# Shaping an antibody against the protease Prp

Our target is the ribosomal processing cysteine protease Prp from Alicyclobacillaceae: MIQLDVYEQAGRIRRFTVRGHAGAGPAGRDIVCAAVSALVLNAINSCEVLLGCPLAVDDDGETLVCEVPAGTRDPEGVQLLLESMVFGVKQTADAHPRHVAVRTRSV

Our starting binder is an antibody Fv: VH: QVQLQQWGAGLLKPSETLSLTCAVYGGSFSGYLWSWIRQPPGKGLEWIGEINNKGITTYNPSLKSRVTMSVDTSKNQFSLKVSSVTAADTAVYFCAREDRDILALDVWGKGTTVTVSS VL: QSVLTQPPSASGTPGQRVSISCSGSSSNIGRNNVWWYQQLPGTAPKLLIFDNDERPSGVPDRFSGSKSGTSASLAISGLRSEDEADYYCAADDDSLAGTVFGTGTKVTVL

The predicted pose of the binder on its target:
Amino acid sequence: MIQLDVYEQAGRIRRFTVRGHAGAGPAGRDIVCAAVSALVLNAINSCEVLLGCPLAVDDDGETLVCEVPAGTRDPEGVQLLLESMVFGVKQTADAHPRHVAVRTRSV
Amino acid sequence: QVQLQQWGAGLLKPSETLSLTCAVYGGSFSGYLWSWIRQPPGKGLEWIGEINNKGITTYNPSLKSRVTMSVDTSKNQFSLKVSSVTAADTAVYFCAREDRDILALDVWGKGTTVTVSS
Amino acid sequence: QSVLTQPPSASGTPGQRVSISCSGSSSNIGRNNVWWYQQLPGTAPKLLIFDNDERPSGVPDRFSGSKSGTSASLAISGLRSEDEADYYCAADDDSLAGTVFGTGTKVTVL
């Protein structure tokens, strides 16, 4: 199962993690993994390239950790892109409930 | 508070179809997975399958050929059918809710005893 | 492996610590979180532990869970007569794309 964990503070996304098994699984799982990866990478890359707001990313091949740095110059734009990512992953989870889960935590 | 109420025929003959219904009260039907679990007398728990509010199912592979689950979102109900029953299908059948934040079966029905005569 | 293995029984006197093992494989416990369910006699199961070691609201802190490799453990400290029940571990199994339960452990309070 691919799992997106979203950490919010005062209703704002501060950090998220993506974990799951890469490169090995049933054919339906590989397609879903690709869909989630595309949504996550698009959000990270759009923050950097379109907004000039690079995120702090650590990816060890099993777990991707992404944080919004303190003092981000376009916090509203970053929030919109991250919220769009979460919305897309939630839609994927609705269609593939055994393969994708999304958890939201308030901190 | 969420409650699950379940019902269906408790006594069947071999080759008949088991049919159970579970109704959800005091909570949302959408945003959860809805499961059936069974427990033969004096034995452990066996997961049968799950369904979401859009009708997407996952079944235990050992039972998949005989199991059908369905939802009726207008009534906040989900149902189980097991075809071609034998004495091996004698069990207490539970419906349950999977909370998608903790990924666990957090609310259970009280169970329905189903007996398949020999 | 489609079934998680537990000892069939465990026992203790009031106030003792009882531990229940749950042995699985790399396709289930090795990759996925473990849940524990308590089933009191004549009742439906109740969620006791989720995410390996988390307790839902209302579960006393004398219940604790742990996971290591392909195995998990439930511990009951300060054993009480109301803890006499059947206990089941559970996990998702990636090979089956489904949930598997443990064989169950009957805890007896002497």

The site centers on target residues Asp94 to Arg105, which run from a helix through a loop into a strand. At the start, the heavy chain (HC) lies against Pro97 and forms salt bridges with Asp94 and Arg98, while the light chain (LC) pairs acidic side chains with Arg98 and Arg103.

Antibody residues always carry HC or LC, unprefixed residues are the target's, and numbering is sequential along each chain. Every verdict on binding is a prediction drawn from a modelled interface, so neither structures nor outcomes are measured.

## Round 1: HC Asn52→Arg + LC Arg31→Ala

We begin with a pair of substitutions. HC Asn52 hydrogen-bonds to the backbone of target Asp94, while LC Arg31 has no steady partner.

The pair ranks worse, so we keep the starting design. The variant cannot be placed reliably on the target. Arginine may be too long to replace asparagine here, but we cannot separate the two changes.

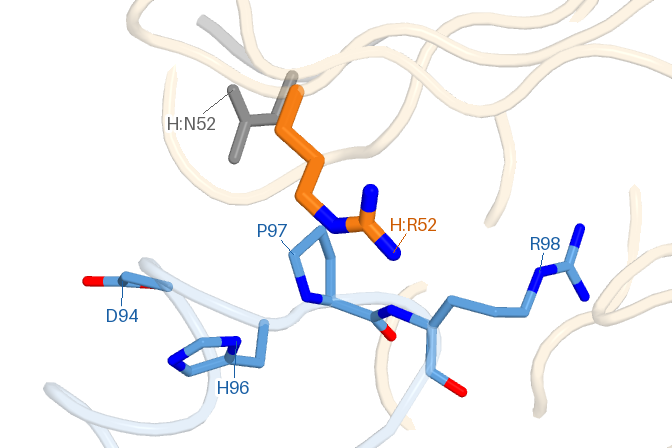
HC Asn52→Arg, laid onto the earlier pose, with the old side chain gray, the new one orange, and target Asp94, His96, Pro97 and Arg98 blue. Only one of the repeated predictions is pictured each time, with dashes for its possible hydrogen bonds; a bond that most other predictions lack is treated as absent in the text.

## Round 2: HC Asp101→Gln

HC Asp101, in CDR-H3, only grazes the target strand from Val102 to Arg105.

Glutamine comes out far ahead in the prediction, and we carry it forward. It hydrogen-bonds to the backbone of Val102 and Thr104. Its longer reach, with an amide that both donates and accepts hydrogen bonds, probably suits the exposed backbone of a strand.

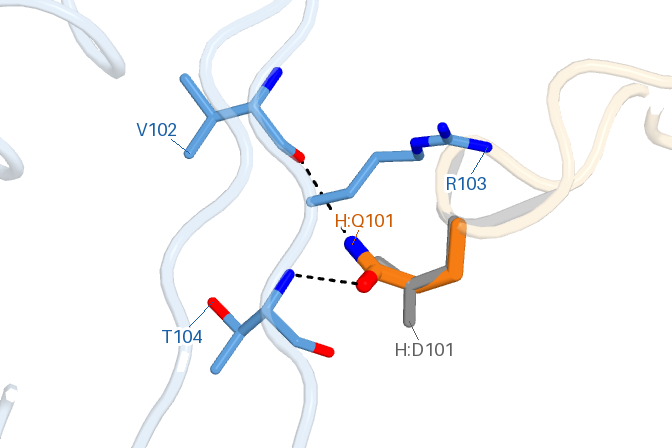
HC Asp101→Gln beside target Val102, Arg103 and Thr104.

## Round 3: HC Glu50→Asp + LC Ala97→Val

HC Glu50, in CDR-H2, forms a salt bridge with Arg98. LC Ala97, in CDR-L3, brushes Arg98 and His99.

This variant ranks better and becomes the best design so far. The shorter acid keeps the salt bridge, and valine now rests against His99. That added packing could explain the gain, although either substitution may contribute.

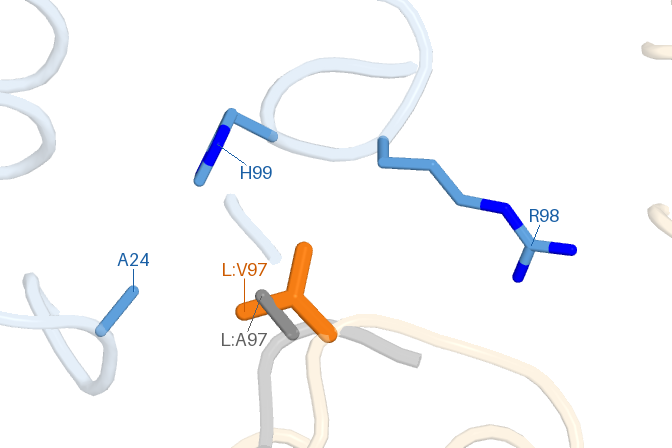
LC Ala97→Val with target Ala24, Arg98 and His99.

## Round 4: HC Gln101→Asp

HC Gln101 bonds to the backbone of Val102 and Thr104 and leans on Arg103.

Going back to aspartate is predicted to be harmful, so glutamine stays. Aspartate makes backbone hydrogen bonds involving Thr104 and Arg105, but loses the one to Val102. The likely drawback is a short carboxylate that cannot donate a hydrogen bond.

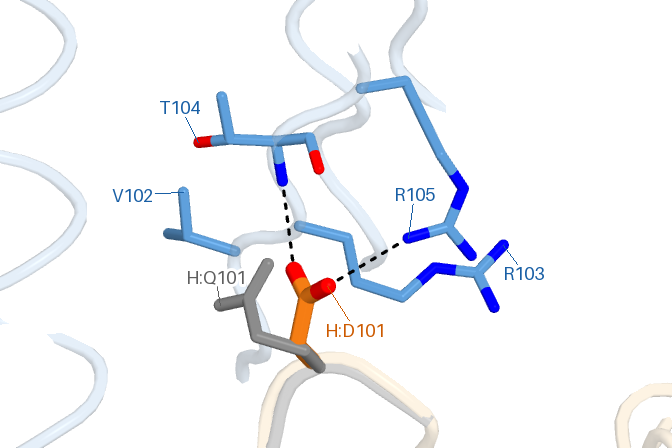
HC Gln101→Asp along target Val102 to Arg105.

## Round 5: HC Asp50→Gln

Now consider HC Asp50, whose negative charge pairs with Arg98.

With glutamine, the design is predicted to bind worse, and we keep aspartate. Glutamine hydrogen-bonds to Arg98 and lies against it. HC Glu98 gains a salt bridge to that arginine, while HC Trp47 loses contact with it. Lost charge, extra length or both may be responsible.

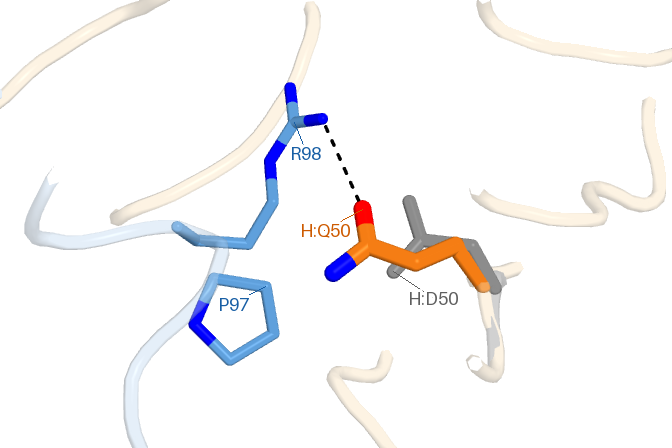
HC Asp50→Gln near target Pro97 and Arg98.

## Round 6: HC Arg100→His

HC Arg100 reaches from CDR-H3 to hydrogen-bond with the backbone of Pro97.

Histidine falls far behind in the prediction and is dropped. It makes only glancing contact with Arg103, and the binding pose shifts. We can infer that arginine's long reach to the backbone helps hold the antibody in position.

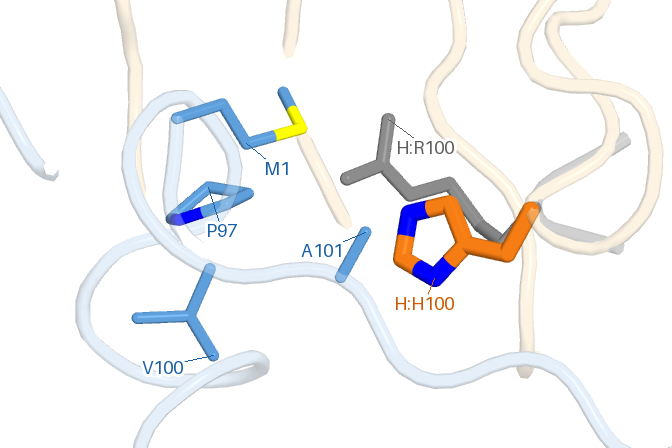
HC Arg100→His with target Met1, Pro97, Val100 and Ala101.

## Round 7: LC Val97→Ile

Back in CDR-L3, LC Val97 sits against His99.

Isoleucine is predicted to be harmless but brings no gain, so valine remains. The larger residue meets the same histidine, suggesting that valine already supplies the useful packing.

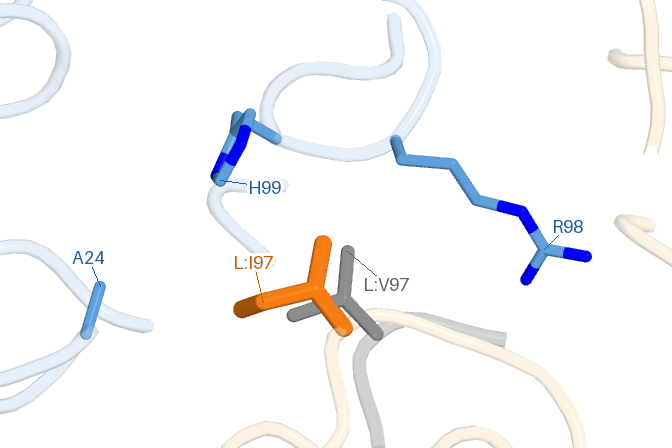
LC Val97→Ile beside target Ala24, Arg98 and His99.

## Round 8: HC Asp50→Trp

We return to HC Asp50 and its salt bridge with Arg98.

Tryptophan ranks far worse, and aspartate stays. No trustworthy pose emerges, so we have no new contacts to inspect. Plausibly, the bulky ring crowds this spot as well as removing a charge partner.

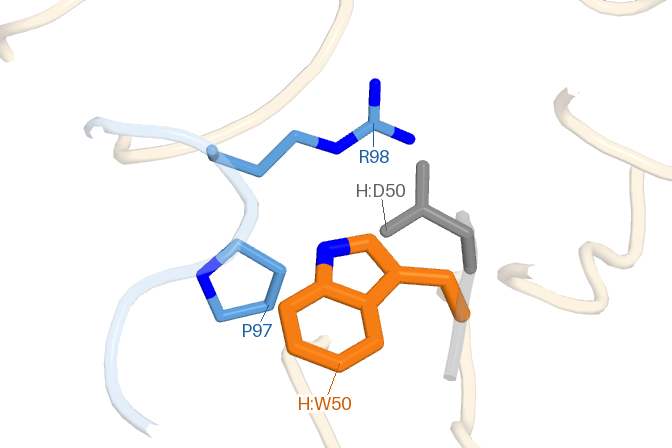
HC Asp50→Trp with target Pro97 and Arg98.

## Round 9: HC Gln101→Trp

HC Gln101, remember, holds the backbone of Val102 and Thr104 while touching Arg103.

The prediction puts tryptophan far behind, so we retain glutamine. The new residue makes a backbone hydrogen bond to Gln3 and spreads across Gln3 to Asp5 and Ala101 to Arg103. Meanwhile, HC Leu103 trades Ala101 for Met1. Broader contact apparently cannot replace glutamine's well-placed hydrogen bonds.

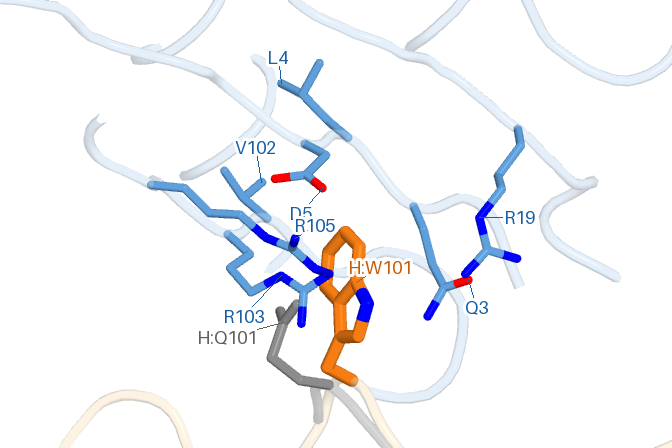
HC Gln101→Trp, with the old binder laid onto the new pose, among target Gln3, Leu4, Asp5, Arg19, Val102, Arg103 and Arg105.

## Round 10: LC Asp51→Asn

LC Asp51, in CDR-L2, forms a salt bridge with Arg103.

The asparagine variant is predicted to bind far worse and is set aside. Its amide hardly reaches Arg103. Because the two side chains are nearly the same size, the charge is very likely what matters.

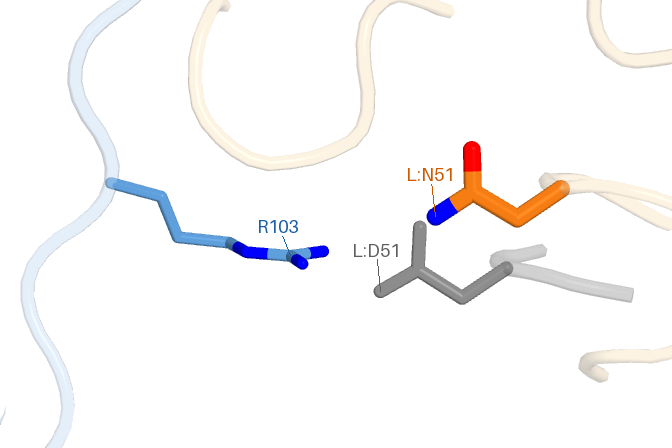
LC Asp51→Asn next to target Arg103.

## Round 11: HC Leu33→Phe + LC Asp94→Ser

HC Leu33, in CDR-H1, rests on Pro97. LC Asp94, in CDR-L3, hydrogen-bonds to the backbone of Met1.

Together the substitutions rank far worse, and neither is kept. The modelled pose is too uncertain to explain why. Phenylalanine might crowd the proline, or serine might fall short of Met1.

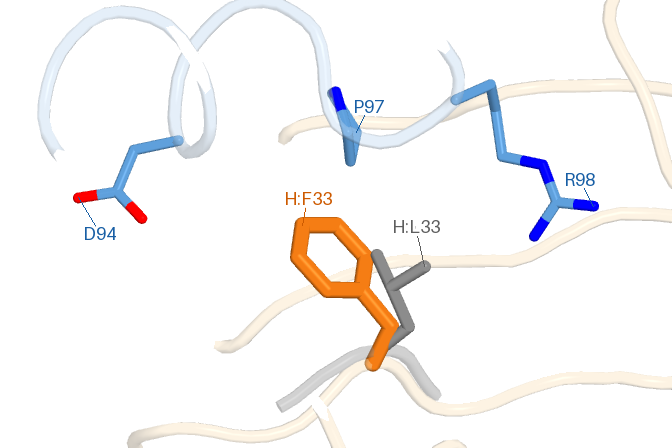
HC Leu33→Phe with target Asp94, Pro97 and Arg98.

## Round 12: LC Gly98→Gln

LC Gly98, also in CDR-L3, makes only faint contact with Arg98.

Glutamine comes out level in the prediction, so we stay with glycine. The contact remains faint, and the added side chain seems to find nothing useful to hold.

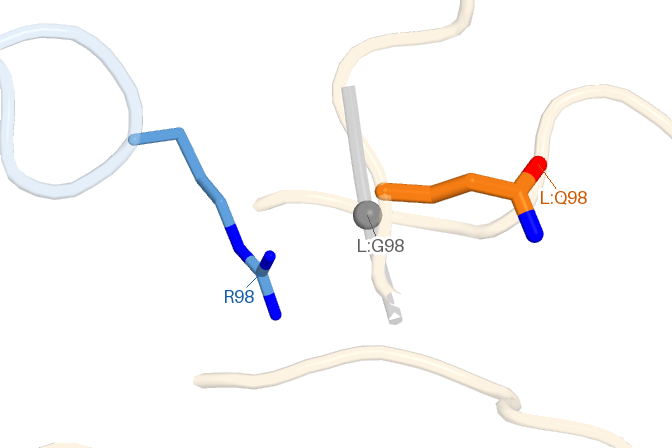
LC Gly98→Gln near target Arg98.

## Round 13: LC Thr99→Val

One position along, LC Thr99 hydrogen-bonds to Arg98.

Valine is predicted to be helpful and joins the best design so far. It scarcely touches Arg98, and HC Trp47 loses its contact there too. However, HC Glu98 gains a salt bridge to Arg98, and LC Asn32 bonds to the backbone of Met1. This rearrangement may outweigh the losses, even though the positive charges of HC Arg100 and target Arg98 now lie close together.

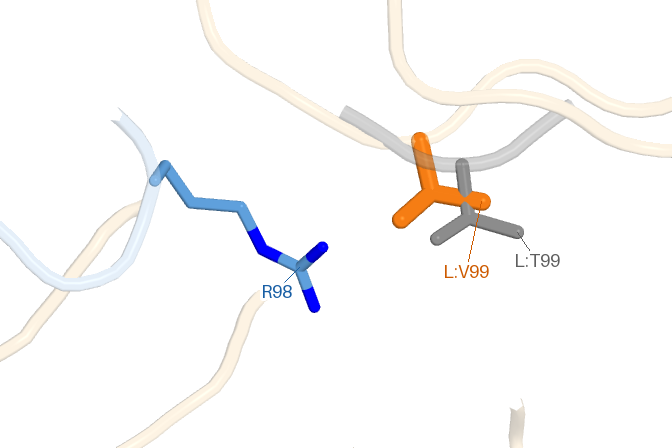
LC Thr99→Val beside target Arg98.

## Round 14: HC Glu98→Phe + LC Asp94→Asn

HC Glu98, in CDR-H3, holds that new salt bridge. LC Asp94 bonds to the Met1 backbone and now also lies against Arg29, pairing with its charge.

The variant comes out behind in the prediction, so both acids stay. Phenylalanine touches Arg98 and asparagine keeps the Met1 bond, but both salt bridges vanish. LC Asn32 and LC Asp92 also lose Met1. These losses probably outweigh any relief from HC Arg100 no longer sitting near Arg98, though we cannot blame either substitution alone.

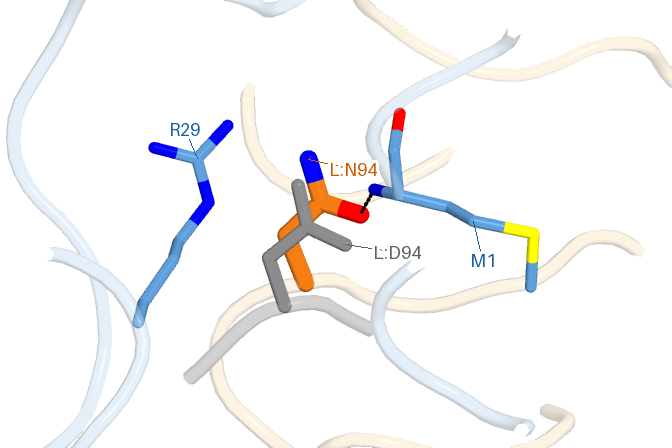
LC Asp94→Asn with target Met1 and Arg29.

## Round 15: HC Asp50→Thr

HC Asp50 still pairs with Arg98, now alongside HC Glu98 and LC Asp92.

Threonine ranks about the same, and aspartate is retained. Simple packing against Arg98 replaces the salt bridge. The neighboring acids may make this charge dispensable. Since glutamine fell behind even with HC Glu98 engaged, a compact side chain probably matters too.

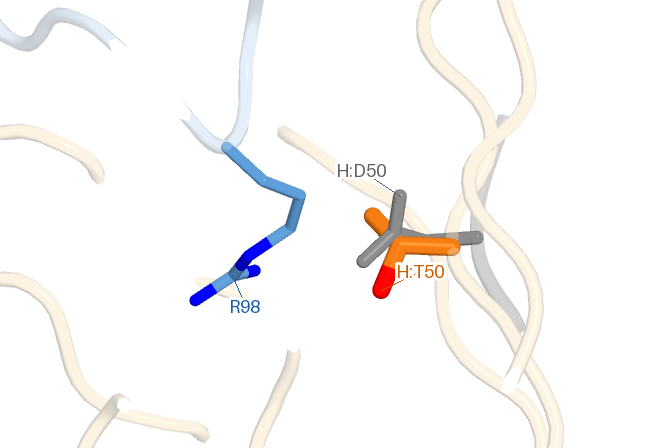
HC Asp50→Thr next to target Arg98.

## Round 16: HC Thr58→Glu

HC Thr58, in CDR-H2, lies against Arg98.

Glutamate leaves the prediction essentially unchanged, and we keep threonine. The acid touches Arg98 without forming a salt bridge, perhaps because other acids already occupy the favorable positions.

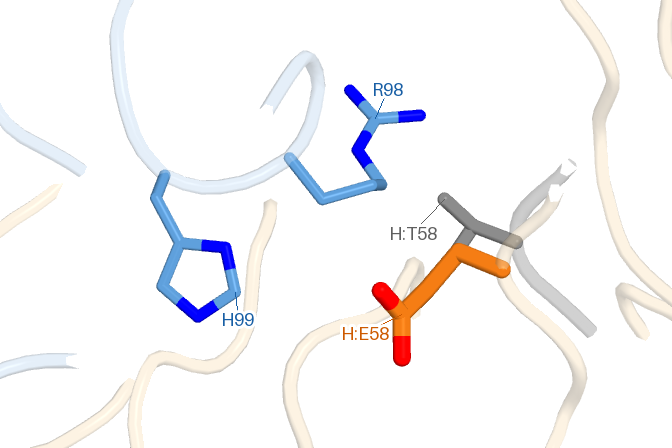
HC Thr58→Glu with target Arg98 and His99.

## Round 17: LC Asp92→Gln

LC Asp92, in CDR-L3, touches Met1 and forms a salt bridge with Arg98.

Glutamine is predicted to bind about as well, and is not carried forward. It still touches Met1 and hydrogen-bonds to both the side chain and backbone of Arg98, while LC Asp94 lets go of Arg29. The new hydrogen bonds plausibly offset the lost charge pairs.

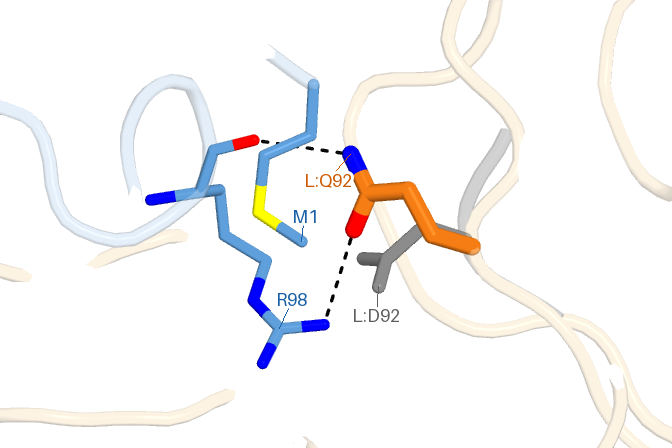
LC Asp92→Gln beside target Met1 and Arg98.

## Round 18: HC Asp50→Trp + LC Val97→His

Here HC Asp50 starts out paired with Arg98, and LC Val97 rests on His99.

The combination ranks far worse and is discarded. Tryptophan lies against Pro97 and Arg98, while histidine touches Gly23 and His99 and bonds to the Gly23 backbone. But HC Asn52 and HC Lys54 both lose target Asp94, and HC Thr58 loses Arg98. Tryptophan may push CDR-H2 away, which would fit round 8. Histidine's own effect is unknown.

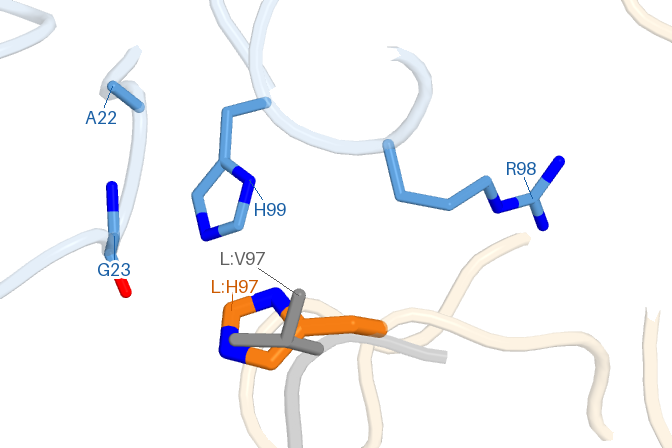
LC Val97→His among target Ala22, Gly23, Arg98 and His99.

## What this target wants from a binder

The overall best is the design from round 13, which ranks far better than the start. It carries HC Glu50→Asp + HC Asp101→Gln + LC Ala97→Val + LC Thr99→Val.

Its sequence is: VH: QVQLQQWGAGLLKPSETLSLTCAVYGGSFSGYLWSWIRQPPGKGLEWIGDINNKGITTYNPSLKSRVTMSVDTSKNQFSLKVSSVTAADTAVYFCAREDRQILALDVWGKGTTVTVSS VL: QSVLTQPPSASGTPGQRVSISCSGSSSNIGRNNVWWYQQLPGTAPKLLIFDNDERPSGVPDRFSGSKSGTSASLAISGLRSEDEADYYCAADDDSLVGVVFGTGTKVTVL

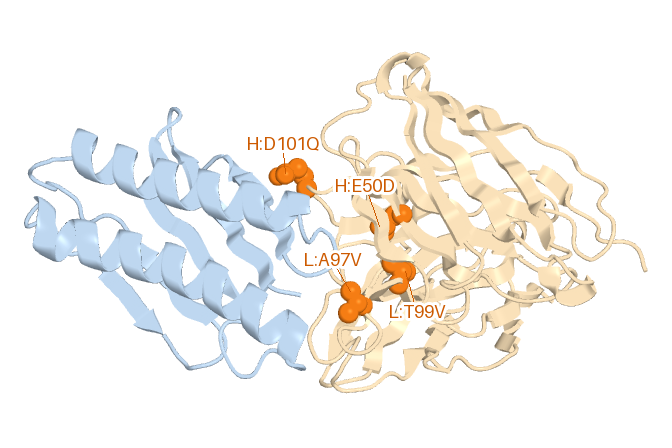
The final complex, with the target pale blue, the binder pale orange, and side chains that differ from the start as orange spheres.

Along the target strand, the predictions favor glutamine at HC 101 to bond with the backbone of Val102 and Thr104, and an acid at LC 51 to meet Arg103 and Arg105. At the loop, they favor arginine at HC 100 to reach the Pro97 backbone, and accept valine or isoleucine at LC 97 against His99.

Around Arg98, they favor an acidic cluster, with valine preferred to threonine at nearby LC 99. The cluster has some slack: with HC Glu98 in place, either threonine at HC 50 or glutamine at LC 92 is tolerated, and another acid at HC 58 adds nothing. The best design also keeps HC Leu33 on Pro97, HC Asn52 and HC Lys54 on target Asp94, and LC Asp94 on Met1 and Arg29, though none was tested alone.

The predictions disfavor tryptophan at HC 50 or HC 101, histidine at HC 100, and neutralizing LC 51. On this surface, they reward well-placed hydrogen bonds and charges over added bulk.